# An antibody Fv against a VapC family toxin

A tryptophan, the only one in the target, lies on a helix flanked by acidic side chains. The target is a type II toxin-antitoxin system VapC family toxin from Bacteria candidate phyla, and the binder is an antibody Fv. All structures and binding effects here are computed; nothing is measured.

Target sequence: MKKYFIDTNYFLRFFLKEEKKQFDIIYSLFQKGINKEVKLFTSVVVFFEIYWVLSSFYKKKKNKIIEFLKKILKLNFIEFENRLILEEAVNFFQKFNLDLEDCYNLAYAKLKKANQFATFDQILNKLSAENLR

Starting Fv: VH: EVQLVESGGGLVQPGGSLRLSCAASGFTLSSYLMSWVRQAPGKGLEWVASILTRYGLTDYADSVKGRFTISADTSKNTAYLQMNSLRAEDTAVYYCARAQFFGAAYALWGQGTLVTVSS VL: DIQMTQSPSSLSASVGDRVTITCRASQDISSRLAWYQQKPGKAPKLLIYSASRLQSGVPSRFSGSGSGTDFTLTISSLQPEDFATYYCQQYYNFPWTFGQGTKVEIK

This is the structural model for those sequences.
Amino acid sequence: MKKYFIDTNYFLRFFLKEEKKQFDIIYSLFQKGINKEVKLFTSVVVFFEIYWVLSSFYKKKKNKIIEFLKKILKLNFIEFENRLILEEAVNFFQKFNLDLEDCYNLAYAKLKKANQFATFDQILNKLSAENLR
Amino acid sequence: EVQLVESGGGLVQPGGSLRLSCAASGFTLSSYLMSWVRQAPGKGLEWVASILTRYGLTDYADSVKGRFTISADTSKNTAYLQMNSLRAEDTAVYYCARAQFFGAAYALWGQGTLVTVSS
Amino acid sequence: DIQMTQSPSSLSASVGDRVTITCRASQDISSRLAWYQQKPGKAPKLLIYSASRLQSGVPSRFSGSGSGTDFTLTISSLQPEDFATYYCQQYYNFPWTFGQGTKVEIK
């Protein structure tokens, strides 16, 4: 069974539908993944890159970015590195004035049952104390 | 040694054109967000344009849309700013800058190249 | 577009003084804020990124704080080489926008 690593542009072109030819290619591959004819997987780095592109180039507001990221995480036929931690990170991103990277680290620290962040960031220090107890 | 070197500035009449170059060394340009930032004499910093070559993404300040084009030649590891229909208000030092990581702040800047648009 | 309002526009200070510069965004930019130092005839130099993180090679007397819309750059003990113009910049979405600058001058 062939394995495909799904890059950032595949997610962007699929959901934003800006280029029909590319969308059709991606749709066909995703159908093969749904039908278990191929394995599809991606990384945490791609997830963060999607976030950055949506905010900077596409100028999406935070609530729209959260909607988009949740849709991506619902693609159950695609294996995500640390999917559950990514889901919690998006929940923290919705709740707090933290960048998604910090939200991921907070979610990861919570999963690992950390008692506190070792950080010089006063806001992150306060939020970790409140959320890791 | 990681660096950016701008060139191509000069004196030009209103309505004229110039092409600025930003030669990158010590890193692969296509992997980073590259931008042009300008500073008019005695004024603050103004973002002009950005390119992320890996994903084919560009964006421009409203003041330059339709007149300026940012591009990159990955075989020469060089970014470009094609400036057409130049106006007096485009007079500035033009800096090339590289984002630190995934669209972050600019940790690497060139020395700047002066563009003067005057009759 | 996200507007960045910097305060004050200029200040006079002596070596050893504590200097505070503020920056306000017109909308929530999370922690996507940078501070730059610029000396005459030179390119800007990055001091702080992600609102509070010190860039490599920058002295520890520089610090940043804030999230959302209100941000602060602090120089705990001003040195002779710190007389310069300081800019904040948001990098939340394009167009990237800078504050108008704060000139720190010798008193």

Numbering is sequential along each chain, not by an antibody scheme. Binder residues carry VH or VL, and all others belong to the target. At the start, VH Leu33 and VH Leu52 rest against target Trp52 and Phe57, while VL Arg32 and VL Arg53 pair with target Asp99 and Asp102. Each trial is compared with the working design, the best so far.

## CDR-L2 and CDR-L3

Trial 1. There is reason to expect that VL Ser52Thr makes binding neither stronger nor weaker. The serine hydrogen-bonds to target Asp121, whereas threonine only grazes it, so this bond seems to matter little. The serine stays.

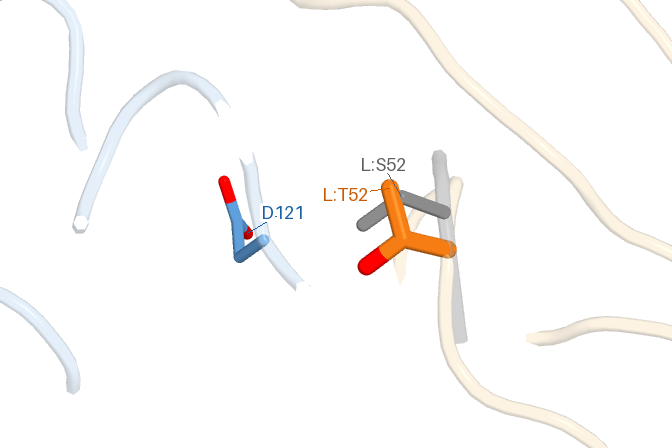
VL Ser52Thr beside target Asp121, with the old side chain gray, the new one orange and target residues blue. The close-ups each come from a single predicted structure, whose polar contacts are dashed; the text goes by what most predictions agree on, which may be fewer bonds.

Trial 2. The predicted consequence of VL Pro95Asp is weakened binding. The proline hardly reaches target Lys59, and with aspartate the complex cannot be placed reliably, so there are no new contacts to read. Proline may help hold the shape of CDR-L3, and it is kept.

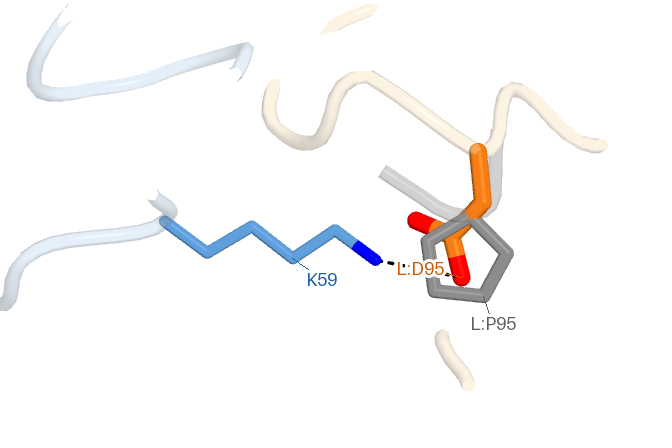
VL Pro95Asp near target Lys59.

Trial 3. In our computational screen, VL Phe94Tyr is predicted to weaken binding. The phenylalanine lies against target Ser56 and Phe57, and its backbone hydrogen-bonds to that of Ser56. Tyrosine yields no dependable binding geometry. Its hydroxyl may lack room or a polar partner here, and the substitution is dropped.

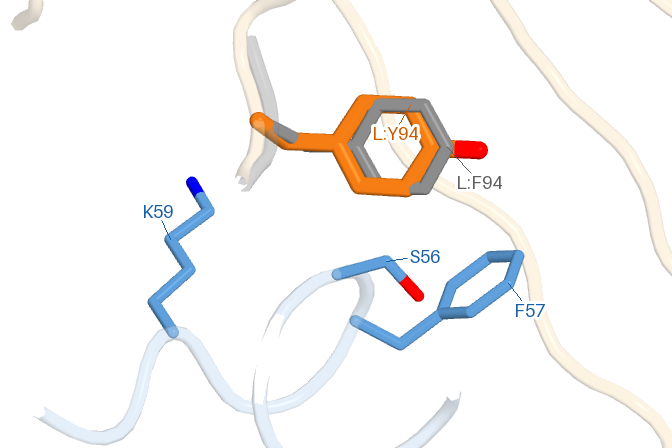
VL Phe94Tyr with target Ser56, Phe57 and Lys59.

## Around target Glu49 and Ser56

Trial 4. Per the model, binding after VH Tyr55Asn moves neither up nor down. This CDR-H2 tyrosine covers target Thr8, Asn9 and Glu49 and hydrogen-bonds to Glu49. Asparagine keeps only the hydrogen bond, while VL Arg53 gains a salt bridge to target Asp121. The ring appears dispensable, but the working design is unchanged.

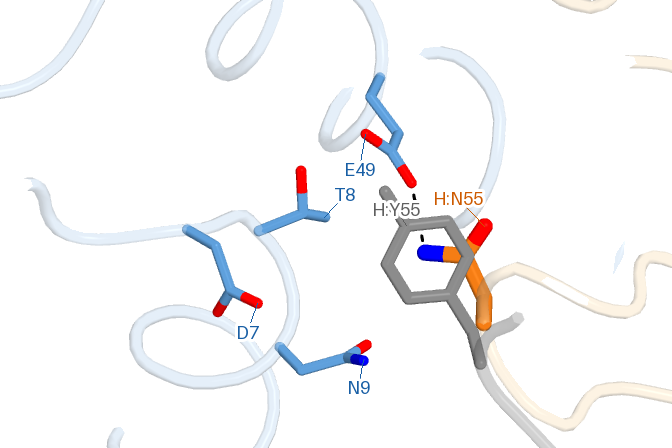
VH Tyr55Asn with target Asp7, Thr8, Asn9 and Glu49.

Trial 5. VH Phe102Tyr, in CDR-H3, seems to leave predicted affinity intact. Phenylalanine contacts target Glu49, and tyrosine leans on target Trp52 instead. The exchange may be an even one, and it is not carried forward.

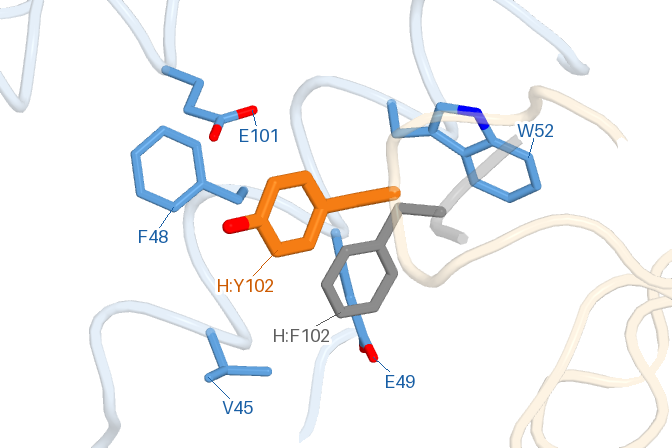
VH Phe102Tyr with target Val45, Phe48, Glu49, Trp52 and Glu101.

Trial 6. In a word, the prediction for VH Tyr55Leu together with VL Asn93Thr is better. Leucine retains the packing against target Thr8 and Glu49, giving up the Asn9 contact and the hydrogen bond to Glu49. In CDR-L3, asparagine rests on target Ser56 and Lys59, whereas threonine hydrogen-bonds to the backbone of Ser55 and Ser56. A short hydroxyl side chain can suit exposed backbone at a helix end, but neither substitution is tested alone, so the credit cannot be divided. Both enter the working design.

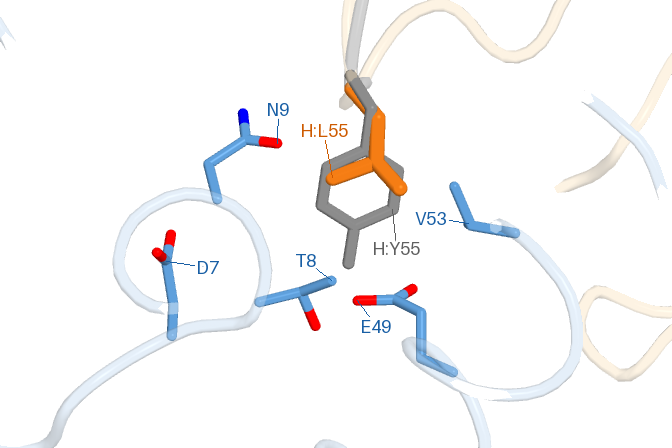
VH Tyr55Leu with target Asp7, Thr8, Asn9, Glu49 and Val53.

## CDR-L1 and the heavy-chain loops

Trial 7. VL Ser30Ile can be expected to make binding stronger. Serine offers a hydrogen bond to the backbone of target Asp99, while isoleucine settles against target Phe93, Asn97 and Leu98. A nonpolar side chain probably suits this partly hydrophobic edge better than a hydroxyl does. The isoleucine is adopted.

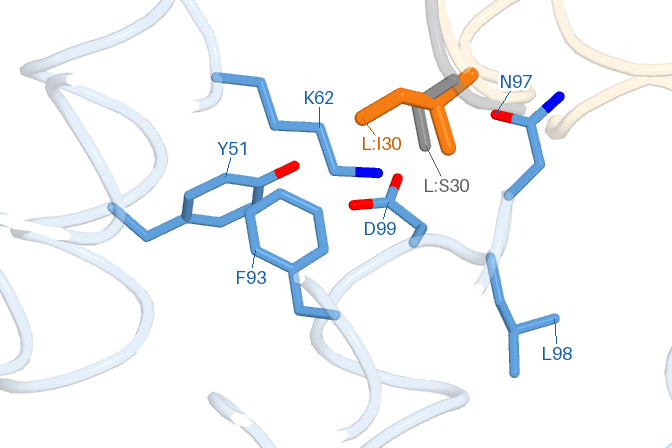
VL Ser30Ile with target Phe93, Asn97, Leu98 and Asp99.

Trial 8. The computed consequence of VH Phe102Pro is strengthened binding. In the working design, the phenylalanine touches target Val45, Phe48 and Glu49. Proline sits against target Trp52 and Phe57, and neighbouring VH Phe101 also comes onto Trp52. Meanwhile VH Leu33 and VH Leu52 leave Trp52, and VL Ser52 loses its bond to target Asp121.

Tyrosine reached Trp52 in trial 5 without benefit, so that contact alone is an unlikely explanation. Proline stacks well on aromatic rings and restricts the backbone, which may let CDR-H3 fit both rings together. It joins the working design.

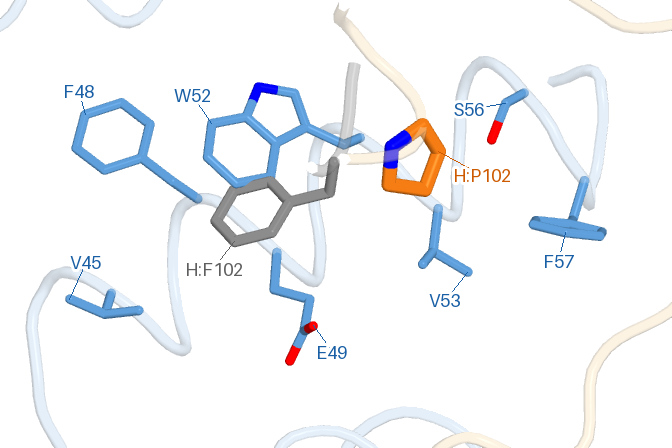
VH Phe102Pro with target Phe48, Glu49, Trp52 and Phe57.

Trial 9. Our screen predicts that VL Ser31Asp weakens binding. Serine only brushes target Asp99, but aspartate puts a negative charge close to both Asp99 and Asp102. Repulsion is the likely cause, and the serine remains.

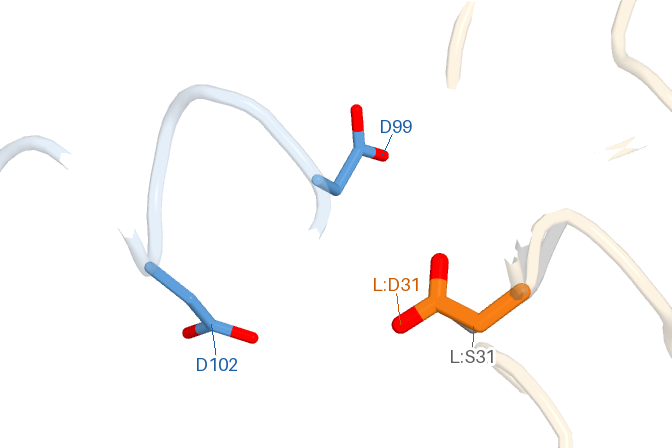
VL Ser31Asp with target Asp99 and Asp102.

Trial 10. Modelled binding holds level after VH Thr53Pro. Neither residue makes a lasting contact with the target, and CDR-H2 apparently tolerates proline here. The threonine is retained.

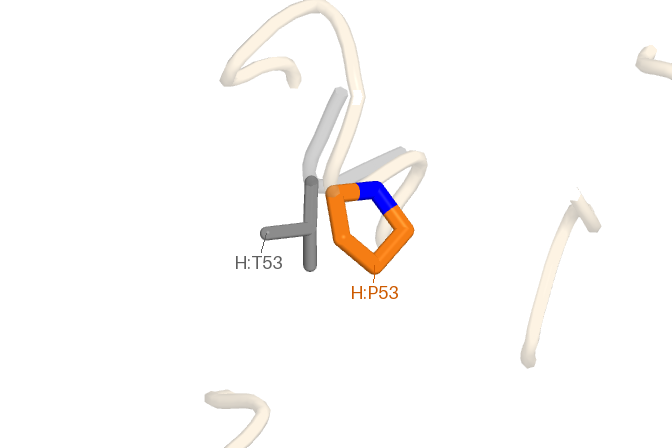
VH Thr53Pro, with no target residue close enough to be drawn.

Trial 11. VL Ile30Val appears to preserve predicted affinity. Isoleucine now contacts target Phe93, Leu98 and Asp99. The shorter valine reaches only Asp99, and VL Ser52 regains its bond to target Asp121. Touching Phe93 and Leu98 therefore seems optional, and branched, nonpolar character may be what counts. Isoleucine stays.

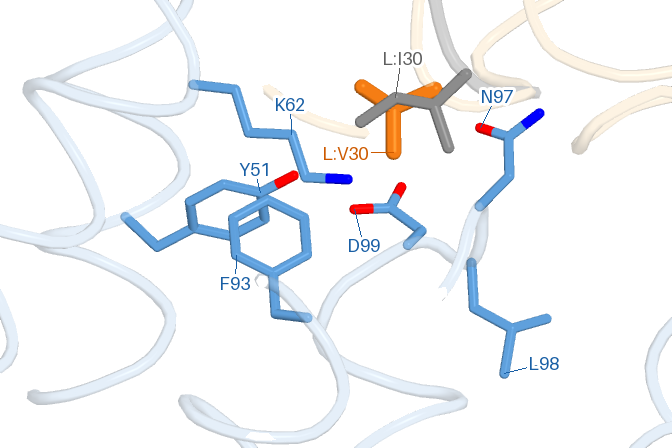
VL Ile30Val with target Phe93, Asn97, Leu98 and Asp99.

## Around target Phe57, Asn9 and Ser55

Trial 12. Summed up in a word, the forecast for VL Phe94Leu is neutral. Leucine reproduces the backbone hydrogen bond to target Ser56 and the packing against Ser56 and Phe57. VL Trp96 picks up Ser56, while VH Leu52 slips off Phe57. Taken with trial 3, this suggests that the position needs a nonpolar side chain but not necessarily a ring. Phenylalanine is kept.

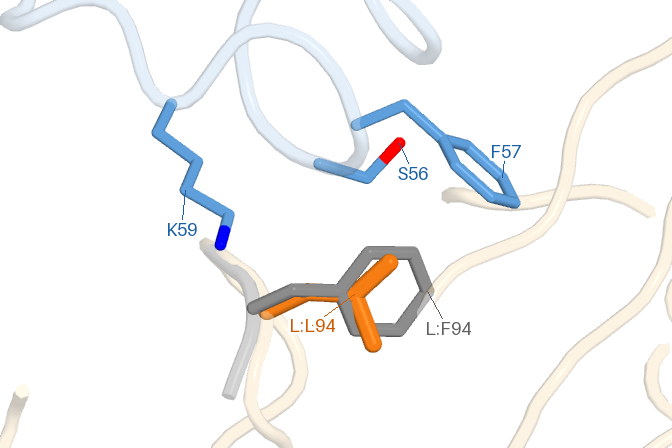
VL Phe94Leu with target Ser56, Phe57 and Lys59.

Trial 13. There are grounds to expect weaker binding from VH Leu55Ser. Leucine now nestles against target Thr8, Asn9 and Glu49, with a hydrogen bond from its backbone to Asn9. Serine scarcely meets Asn9, although VL Thr93 regains a bond to the backbone of target Ser56. Tyrosine, asparagine and leucine all engage Glu49, so serine is plausibly too short. The leucine remains.

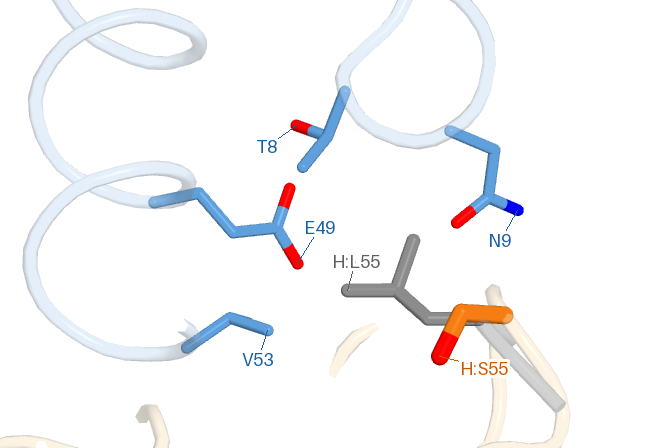
VH Leu55Ser with target Thr8, Asn9, Glu49 and Val53.

Trial 14. The predicted consequence of VH Leu33Ser with VL Tyr92Asp is greatly weakened binding. In CDR-H1, serine all but loses the leucine's contact with target Phe57, and VH Pro102 comes off that ring too. In CDR-L3, aspartate keeps the backbone hydrogen bond to target Ser55 but not the tyrosine's packing there. New contacts from VL Thr93 to target Lys59 and from VL Trp96 to target Ser56 do not compensate. Lost nonpolar packing is a plausible cause, though either substitution could be responsible. Neither is adopted.

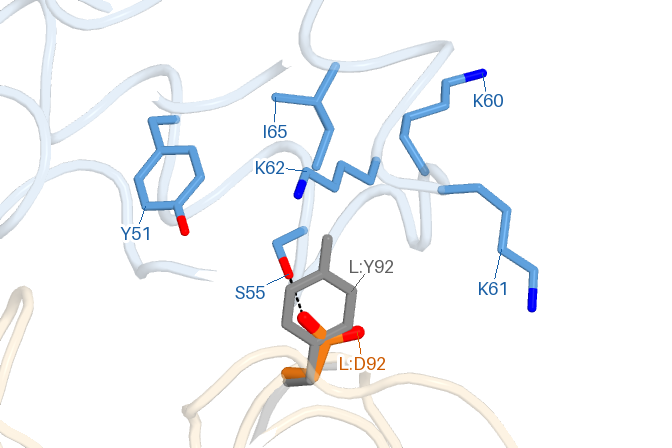
VL Tyr92Asp with target Tyr51, Ser55, Lys60, Lys61, Lys62 and Ile65.

## The complex as a whole

The best design is the one from trial 8, carrying VH Tyr55Leu, VH Phe102Pro, VL Ser30Ile and VL Asn93Thr. It is predicted to bind far better than the starting Fv, and its interface is modelled with confidence.

Final Fv: VH: EVQLVESGGGLVQPGGSLRLSCAASGFTLSSYLMSWVRQAPGKGLEWVASILTRLGLTDYADSVKGRFTISADTSKNTAYLQMNSLRAEDTAVYYCARAQFPGAAYALWGQGTLVTVSS VL: DIQMTQSPSSLSASVGDRVTITCRASQDIISRLAWYQQKPGKAPKLLIYSASRLQSGVPSRFSGSGSGTDFTLTISSLQPEDFATYYCQQYYTFPWTFGQGTKVEIK

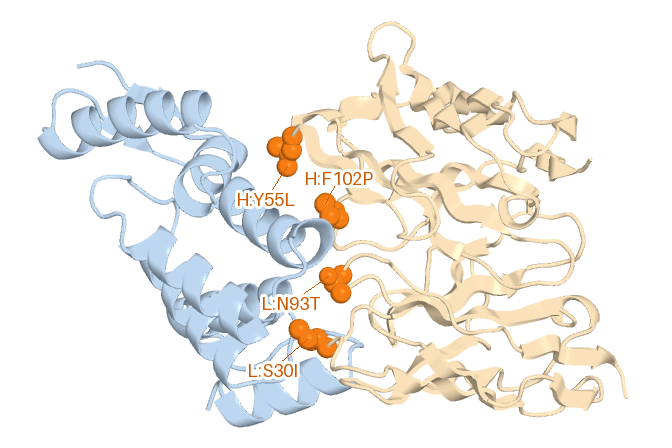
The final complex, with the target pale blue, the binder pale orange and side chains that differ from the start shown as orange spheres.

## What this target wants from a binder

The predictions favor nonpolar cover for target Trp52 and Phe57. VH Phe101 and VH Pro102 meet Trp52, and the proline joins VH Leu33, VH Leu52, VH Leu57 and VL Phe94 around Phe57. Leucine serves about as well as phenylalanine at VL 94, and valine about as well as isoleucine at VL 30. VH 55 seems to need enough length to reach target Glu49.

Polar contacts frame this core. VL Tyr92, VL Thr93 and VL Phe94 hydrogen-bond to target Ser55 and Ser56. The target's acids are met by arginines: VH Arg54 at Asp7 and Glu49, VL Arg32 at Asp99, and VL Arg53 at Asp102 and Asp121. VH Asp59 pairs with target Lys59, although VH Lys65 brings a like charge nearby.

The predictions disfavor aspartate at VL 31 or VL 95, tyrosine at VL 94, serine at VH 55, and serine at VH 33 combined with aspartate at VL 92.